A minibinder for an MD-2-related lipid-recognition protein

The target is an MD-2-related lipid-recognition domain-containing protein from Streptomycetaceae.

Target sequence: MAITWTNAGSSDHLKVSDVSFDPQTPVKGKDLTVTLTGTLNTDVTSGEARSTLKYGIITVLKQNEPLDAAAAGPYAPQIVIPIPADSPSGSYMGSVGLTDQNDQEIACINLSLSLS

Starting binder sequence: SHALLTRAVVDQAREIERQRAAGEISDAEYRQQARALARYIEYLFEGLGMADDPELRAIYERLKDYISQ

Predicted starting complex, target first:
Amino acid sequence: MAITWTNAGSSDHLKVSDVSFDPQTPVKGKDLTVTLTGTLNTDVTSGEARSTLKYGIITVLKQNEPLDAAAAGPYAPQIVIPIPADSPSGSYMGSVGLTDQNDQEIACINLSLSLS
Amino acid sequence: SHALLTRAVVDQAREIERQRAAGEISDAEYRQQARALARYIEYLFEGLGMADDPELRAIYERLKDYISQ
């Protein structure tokens, strides 16, 4: 079943044009790479990528990773979400949020995925 | 087993208790969240076969005792 996403950003420095997933269908025990493709309207000197996954009301993943610097223009950051092999089957809801050196929003997306 | 889910439930139970103790949520809000967590643990027991997990049972009994007061 395909992963779906929605743009949850409000004042984004990254104008997201597409979000892609590798693998396209999530697999227990394999990392899920999320790529946000878009155009960055300002330079980013540092920041954070924050990822969450929830199974029902329970947060099963919460991680922060540093962001590398990037110049304004085309920008396609990749965020790796680990999927443990012992993850329960069923529906998950997630989010990926990126913030810059000033804690300003670069991008925010919500994800919906299922594990079989 | 679903050790990931047990850890996540333990962490959520600790977090809502911390929030109540810190005054970040009211006793009424805590009671609502405790009920929701208890119902979710029942789902883990019945739907995912986790009824014999001692950490989940301990949290479940503590939540049920609080709710019944």

All structures, and every verdict on whether a substitution strengthens, weakens or maintains binding, are computed rather than measured.

The first trial makes the substitution L4Y in helix 1 of the starting binder, the initial baseline, where Leu4 rests against the target's Val60 and Pro84. The predicted effect is negative. The variant cannot be placed reliably on the target, so no contacts explain the result.

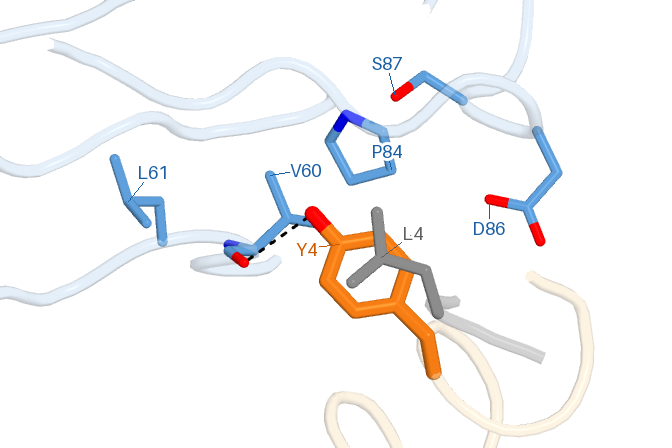
L4Y near target Val60, Pro84 and Asp86, with the old side chain gray, the new one orange and target residues blue. Each close-up shows one of several predicted models, with close polar atoms joined by dashes; the text follows the consensus of the predictions, so the two can differ.

Trial 2, H2I, replaces a binder loop histidine that lies against the target's Pro88. It is expected to hurt. The binding geometry becomes uncertain, leaving no evidence that the more hydrophobic isoleucine keeps this contact.

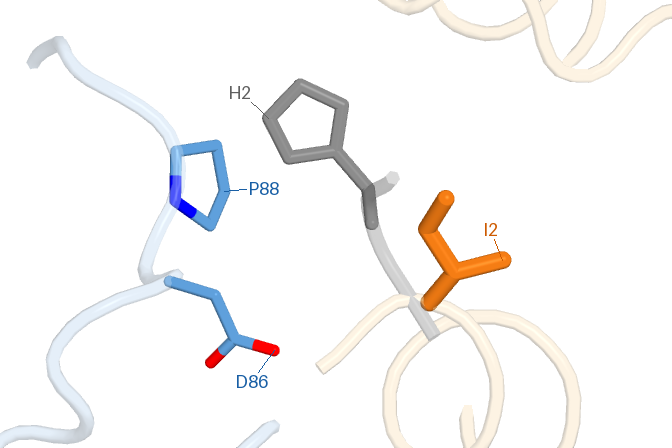
H2I beside target Asp86 and Pro88.

Trial 3 combines L5R+Y40L+L48A. All three original residues touch the target's Tyr55. Binder Leu5 also meets target Pro88, while binder Tyr40, in helix 2, hydrogen-bonds to the Tyr55 backbone and lies along target Gly56, Ile57 and Ile58. The variant is inferior by the score and has no dependable placement. Lost nonpolar packing may be responsible, but no single substitution can be blamed.

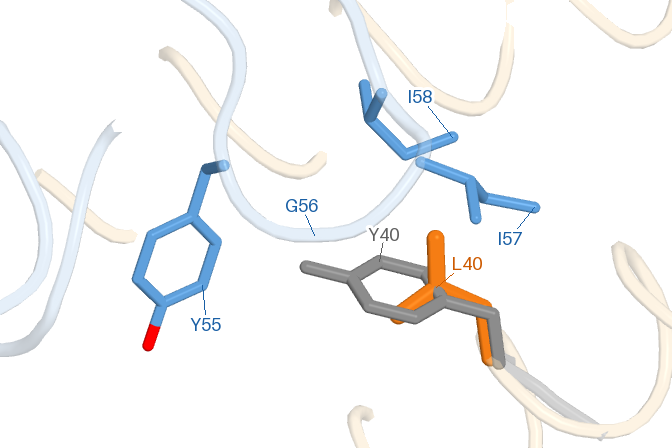
Y40L, overlaid on the earlier design's pose, with target Tyr55 through Ile58.

In trial 4, V9K+A36I+Y40F, binder Tyr40 changes along with Val9, which contacts target Ile58, and Ala36, which grazes target Ile57. The combination is expected to hurt. The modelled complex is too uncertain to separate the effects of an added charge, added bulk and a removed hydroxyl.

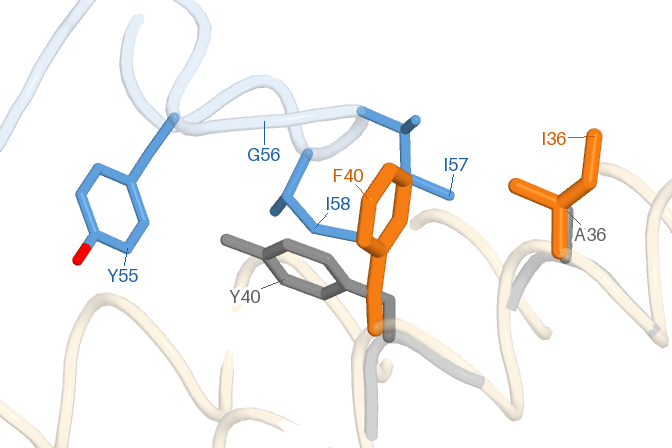
Y40F and A36I, overlaid on the earlier design's pose, with target Tyr55 through Ile58.

Trial 5, A8Y+Y40V+L48F, enlarges the binder residues facing target Val60 and Tyr55, at positions 8 and 48 respectively, and shrinks binder Tyr40. Its predicted effect is negative. No trustworthy arrangement emerges, and the cause remains open.

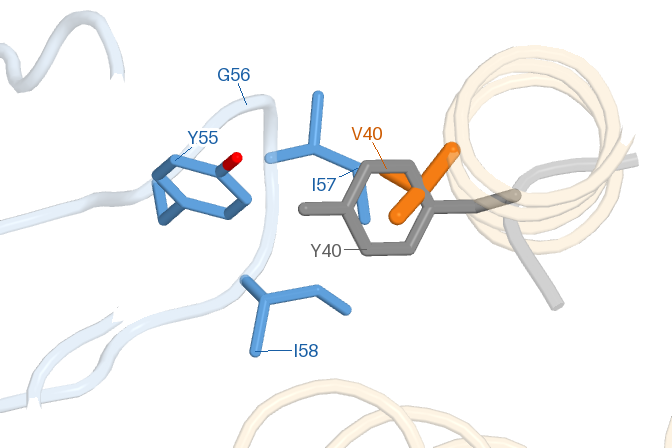
Y40V beside target Tyr55 through Ile58.

Trial 6 makes Y40Q alone, replacing the ring that spans target Tyr55 through Ile58. This variant is superior by the score and becomes the baseline. Binder Gln40 contacts target Ile57 and Ile58 and hydrogen-bonds to the Ile57 backbone. Elsewhere, binder Gln12 gains a hydrogen bond to the backbone of target Thr59, and binder Leu4 loses target Val60. Removing the tyrosine may let helix 1 settle differently along the target strand.

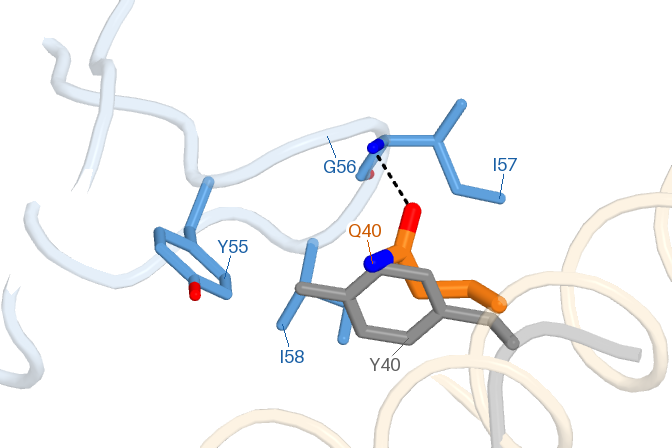
Y40Q beside target Tyr55 through Ile58.

Trial 7, L4A, trims a leucine that now sits against the target's Pro84 and Ser87. The change is expected to hurt. Alanine only brushes target Asp86, suggesting that a methyl group is too short to cover this loop.

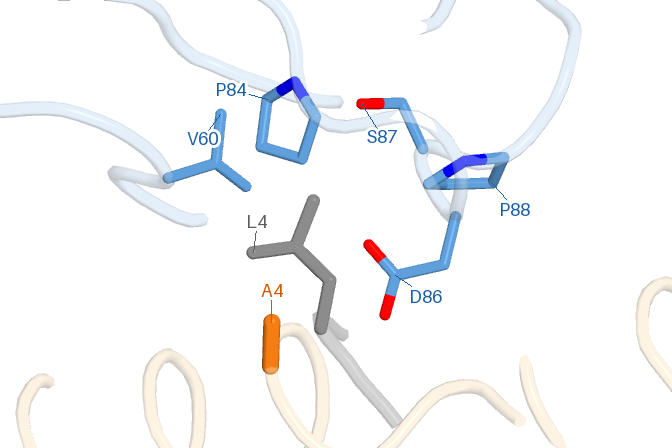
L4A with target Pro84, Asp86 and Ser87.

Trial 8 returns to L4Y, replacing the same leucine beside target Pro84 and Ser87. The predicted effect is positive, and the substitution joins Y40Q in the baseline. Binder Tyr4 keeps both contacts, reaches target Val60 and hydrogen-bonds to its backbone. The backbones of binder Ala3 and Tyr4 also hydrogen-bond to target Asp86. A long ring with a polar tip seems suited to bridging strand and loop. Since the same substitution was unfavorable in trial 1, its benefit depends on the residue at binder position 40.

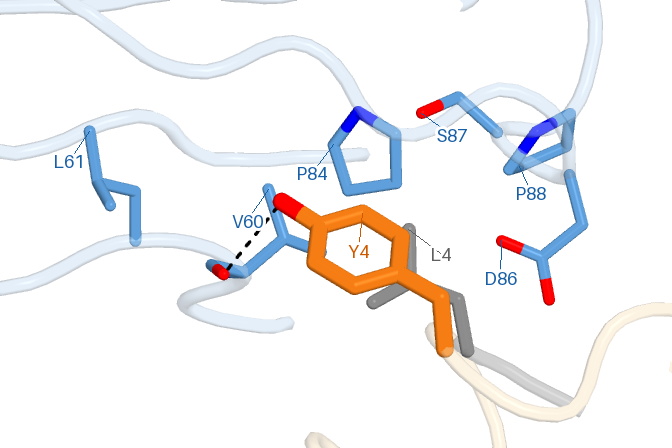
L4Y with target Val60, Pro84, Asp86 and Ser87.

Trial 9, A8R+A36Q+L44D, alters binder Ala8, which contacts target Val60, and binder Ala36 and Leu44, which skim target Ile57 and Tyr55 respectively. The result is far inferior by the score, with no reliable binding geometry. Charged and polar groups may be costly beside these largely nonpolar residues, though their separate effects are unknown.

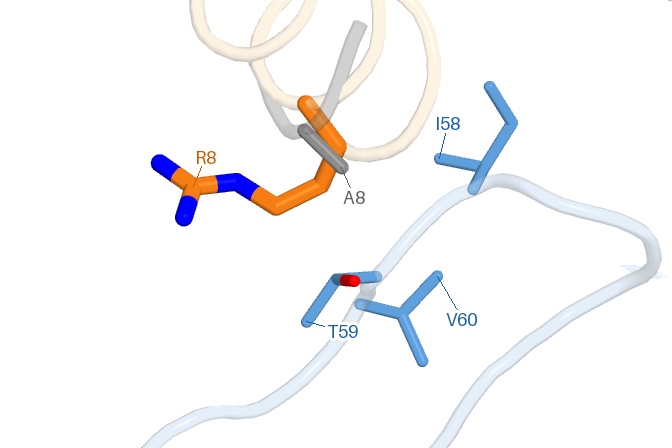
A8R near target Ile58, Thr59 and Val60.

In trial 10, L48V shortens a helix 2 leucine lying against the target's Tyr55 and Pro88. This is expected to hurt. Valine makes only glancing contact with either, so it probably lacks the reach to pack there in this baseline.

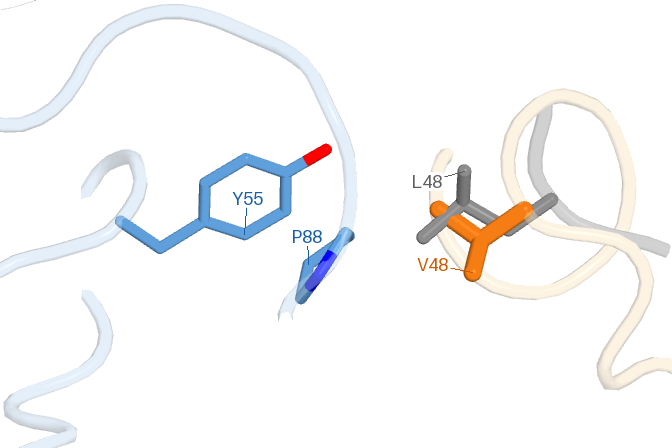
L48V with target Tyr55 and Pro88.

Trial 11, L63Y, changes a helix 3 residue with no persistent target contact. The predicted effect is negative. The tyrosine makes none either, yet binder Ala3 and Tyr4 lose their hydrogen bonds to the target, while binder Tyr43 gains one to target Tyr55. The effect appears indirect, perhaps passing through the packing of the helices.

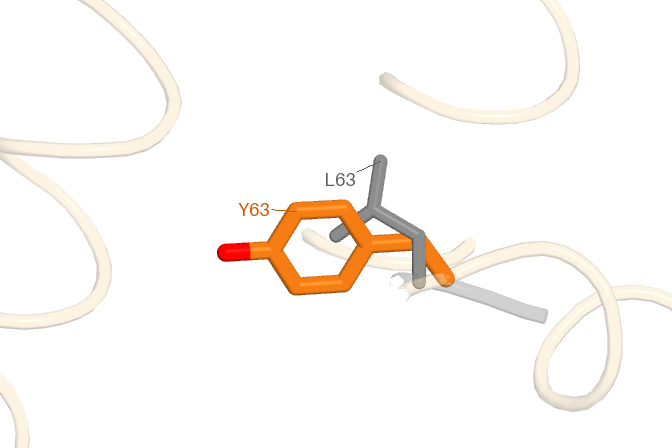
L63Y, with the old binder overlaid on the new pose and no target residue near enough to draw.

Trial 12 makes V9Q in helix 1, where valine meets the target's Ile58. The variant is inferior by the score. Glutamine only grazes target Ile58 and Thr59, and the binder shifts. Its Arg7 gains a salt bridge to target Asp86, but its Ala3 and Tyr4 lose their hydrogen bonds to target Asp86 and Val60 respectively. A compact nonpolar side chain probably helps hold the helix in register.

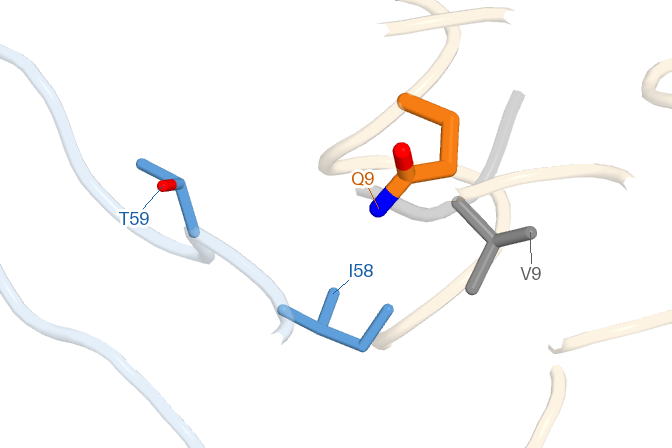
V9Q beside target Ile58 and Thr59.

Trial 13 is Q12N+A36I+L48M. Binder Gln12 hydrogen-bonds to the backbone of target Ile57 and Thr59, binder Ala36 brushes Ile57, and binder Leu48 meets target Tyr55 and Pro88. Together the substitutions are expected to hurt. Asparagine keeps only the Thr59 bond and touches target Ile58, isoleucine contacts Ile57, and methionine lies along target Asp86 through Pro88. Binder Tyr4 also loses its bond to target Val60. The added packing may not repay the lost hydrogen bonds, although no substitution is isolated.

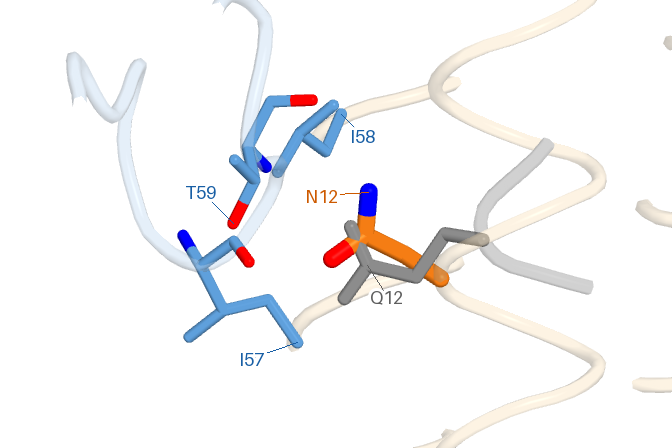
Q12N with target Ile57, Ile58 and Thr59.

Trial 14, L5F, enlarges a helix 1 leucine that touches the target's Tyr55. The predicted effect is negative. Phenylalanine reaches target Ile58 as well, but the binder shifts and loses the same hydrogen bonds as in trial 12. The ring seems to fit only by displacing the helix.

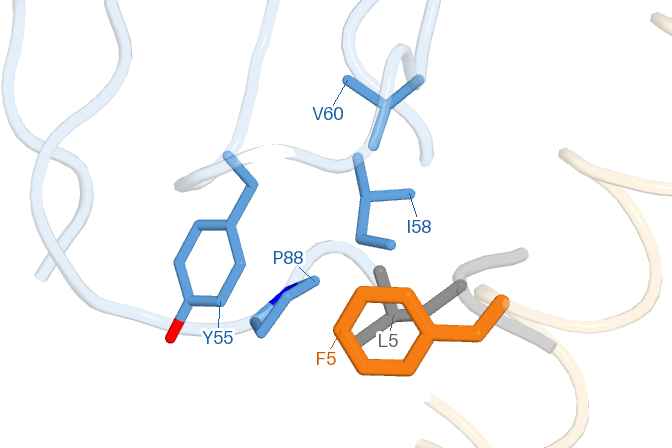
L5F among target Tyr55, Ile58, Val60 and Pro88.

Trial 15 combines D11E+Q40F+L44F. Binder Asp11 has no lasting target contact, binder Gln40 engages target Ile57 and Ile58, and binder Leu44 skims target Tyr55. The variant is far superior by the score, and all three substitutions enter the baseline. Binder Phe40 gives up the glutamine's hydrogen bond but covers target Tyr55, Ile57 and Ile58, while binder Glu11 and Phe44 make no steady contact. Binder Gln12 gains packing against Ile58, and binder His2 and Leu48 lose theirs against target Pro88 and Tyr55 respectively. Burial of nonpolar surface by Phe40 is a plausible explanation, but the other substitutions may contribute indirectly.

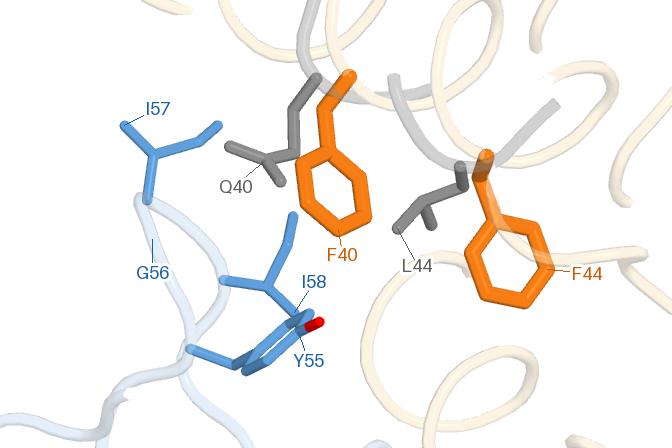
Q40F and L44F near target Tyr55 through Ile58.

Trial 16, F40Y, adds a hydroxyl to the ring covering target Tyr55, Ile57 and Ile58. It is expected to hurt greatly. Tyrosine retains only Ile57, while binder Phe44 now meets Tyr55. The hydroxyl probably keeps the ring from seating on this patch, consistent with the gain on replacing tyrosine in trial 6.

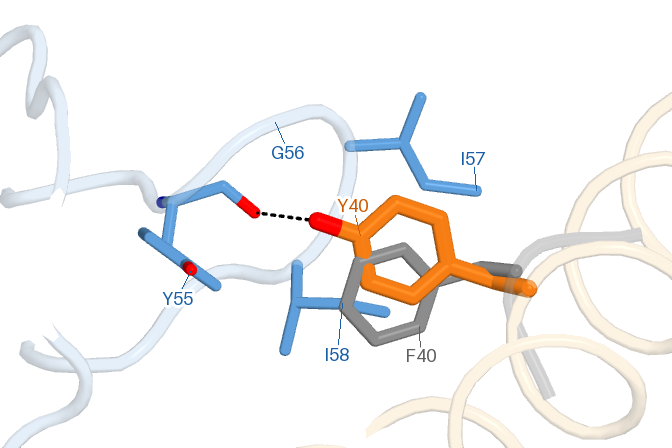
F40Y beside target Tyr55 through Ile58.

In trial 17, L48Q replaces a leucine that by now only brushes the target's Tyr55. The predicted effect is about neutral, and the baseline keeps leucine. Glutamine has no consistent target contact, and binder Phe44 picks up Tyr55. Position 48 appears to matter less than it did in trial 10.

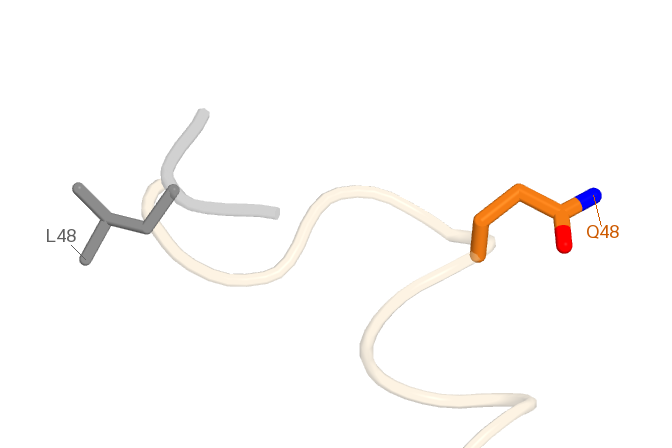
L48Q, with the old binder overlaid on the new pose and no target residue near enough to draw.

Trial 18 repeats L5F, with the leucine now touching target Tyr55, Ile58 and Pro88. The variant is far inferior by the score and cannot be positioned with confidence. Crowding is a possible cause, since binder Phe40 already lies against Tyr55 and Ile58.

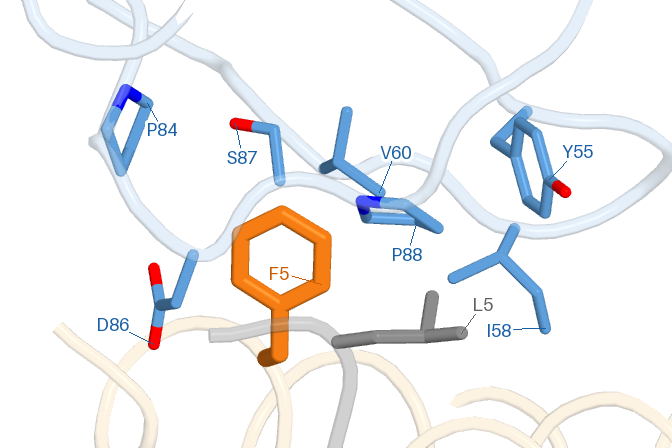
L5F with target Tyr55, Ile58, Val60 and Pro88.

Trial 19, L37M, changes a helix 2 leucine in light contact with target Ile57 and Ile58. The predicted effect is strongly negative. Methionine settles against Ile58, binder Leu5 loses that contact, and binder His2 regains target Pro88. Competition for Ile58 may contribute, but the contacts do not explain so large a penalty.

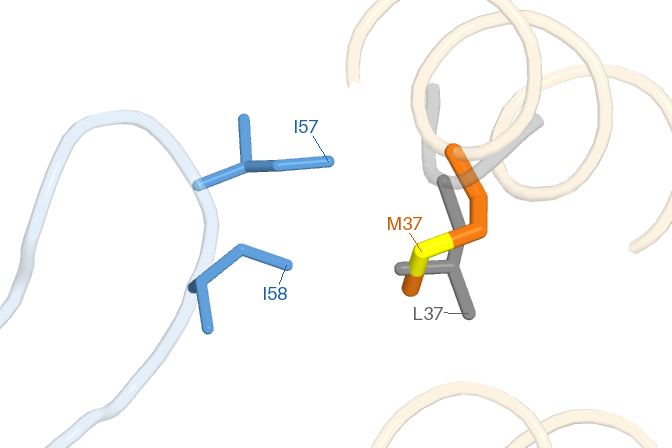
L37M beside target Ile57 and Ile58.

The best design overall comes from trial 15. It carries L4Y+D11E+Y40F+L44F relative to the start, is far superior to it by the score, and has a confidently predicted interface.

Final binder sequence: SHAYLTRAVVEQAREIERQRAAGEISDAEYRQQARALARFIEYFFEGLGMADDPELRAIYERLKDYISQ

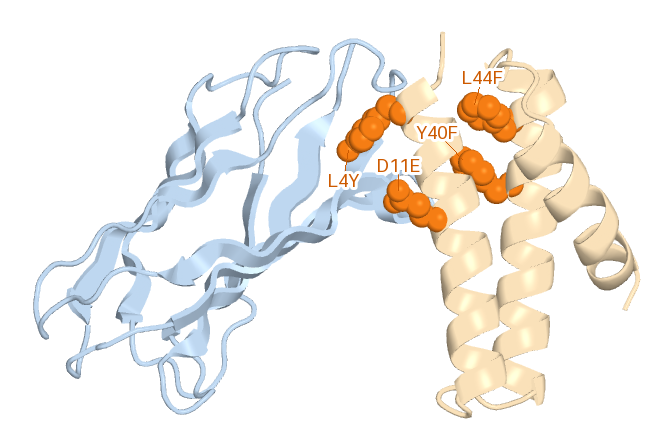
The final complex, with the target pale blue, the binder pale orange and side chains that differ from the start as orange spheres.

The predictions favor a binder that covers the target's Tyr55, Ile57, Ile58 and Val60 with nonpolar side chains while hydrogen-bonding to the nearby backbone. On binder helix 1, they favor tyrosine at position 4, bridging target Val60 and the loop around Pro84, provided position 40 is compatible. Binder Leu5, Ala8 and Val9 supply compact packing, binder Gln12 reaches the backbone of target Ile57 and Thr59, and the binder backbone at positions 3 and 4 engages target Asp86. On helix 2, they favor leucine at position 37 and phenylalanine at 40, the latter in the company of binder Glu11 and Phe44, while position 48 tolerates glutamine in the final setting.

The predictions disfavor tyrosine at binder position 40, alanine at 4, phenylalanine at 5, glutamine at 9 and methionine at 37, and, less certainly, new charges facing the nonpolar patch. They also disfavor gaining contacts at the expense of the hydrogen bonds at the start of helix 1, which even a substitution away from the interface can disturb.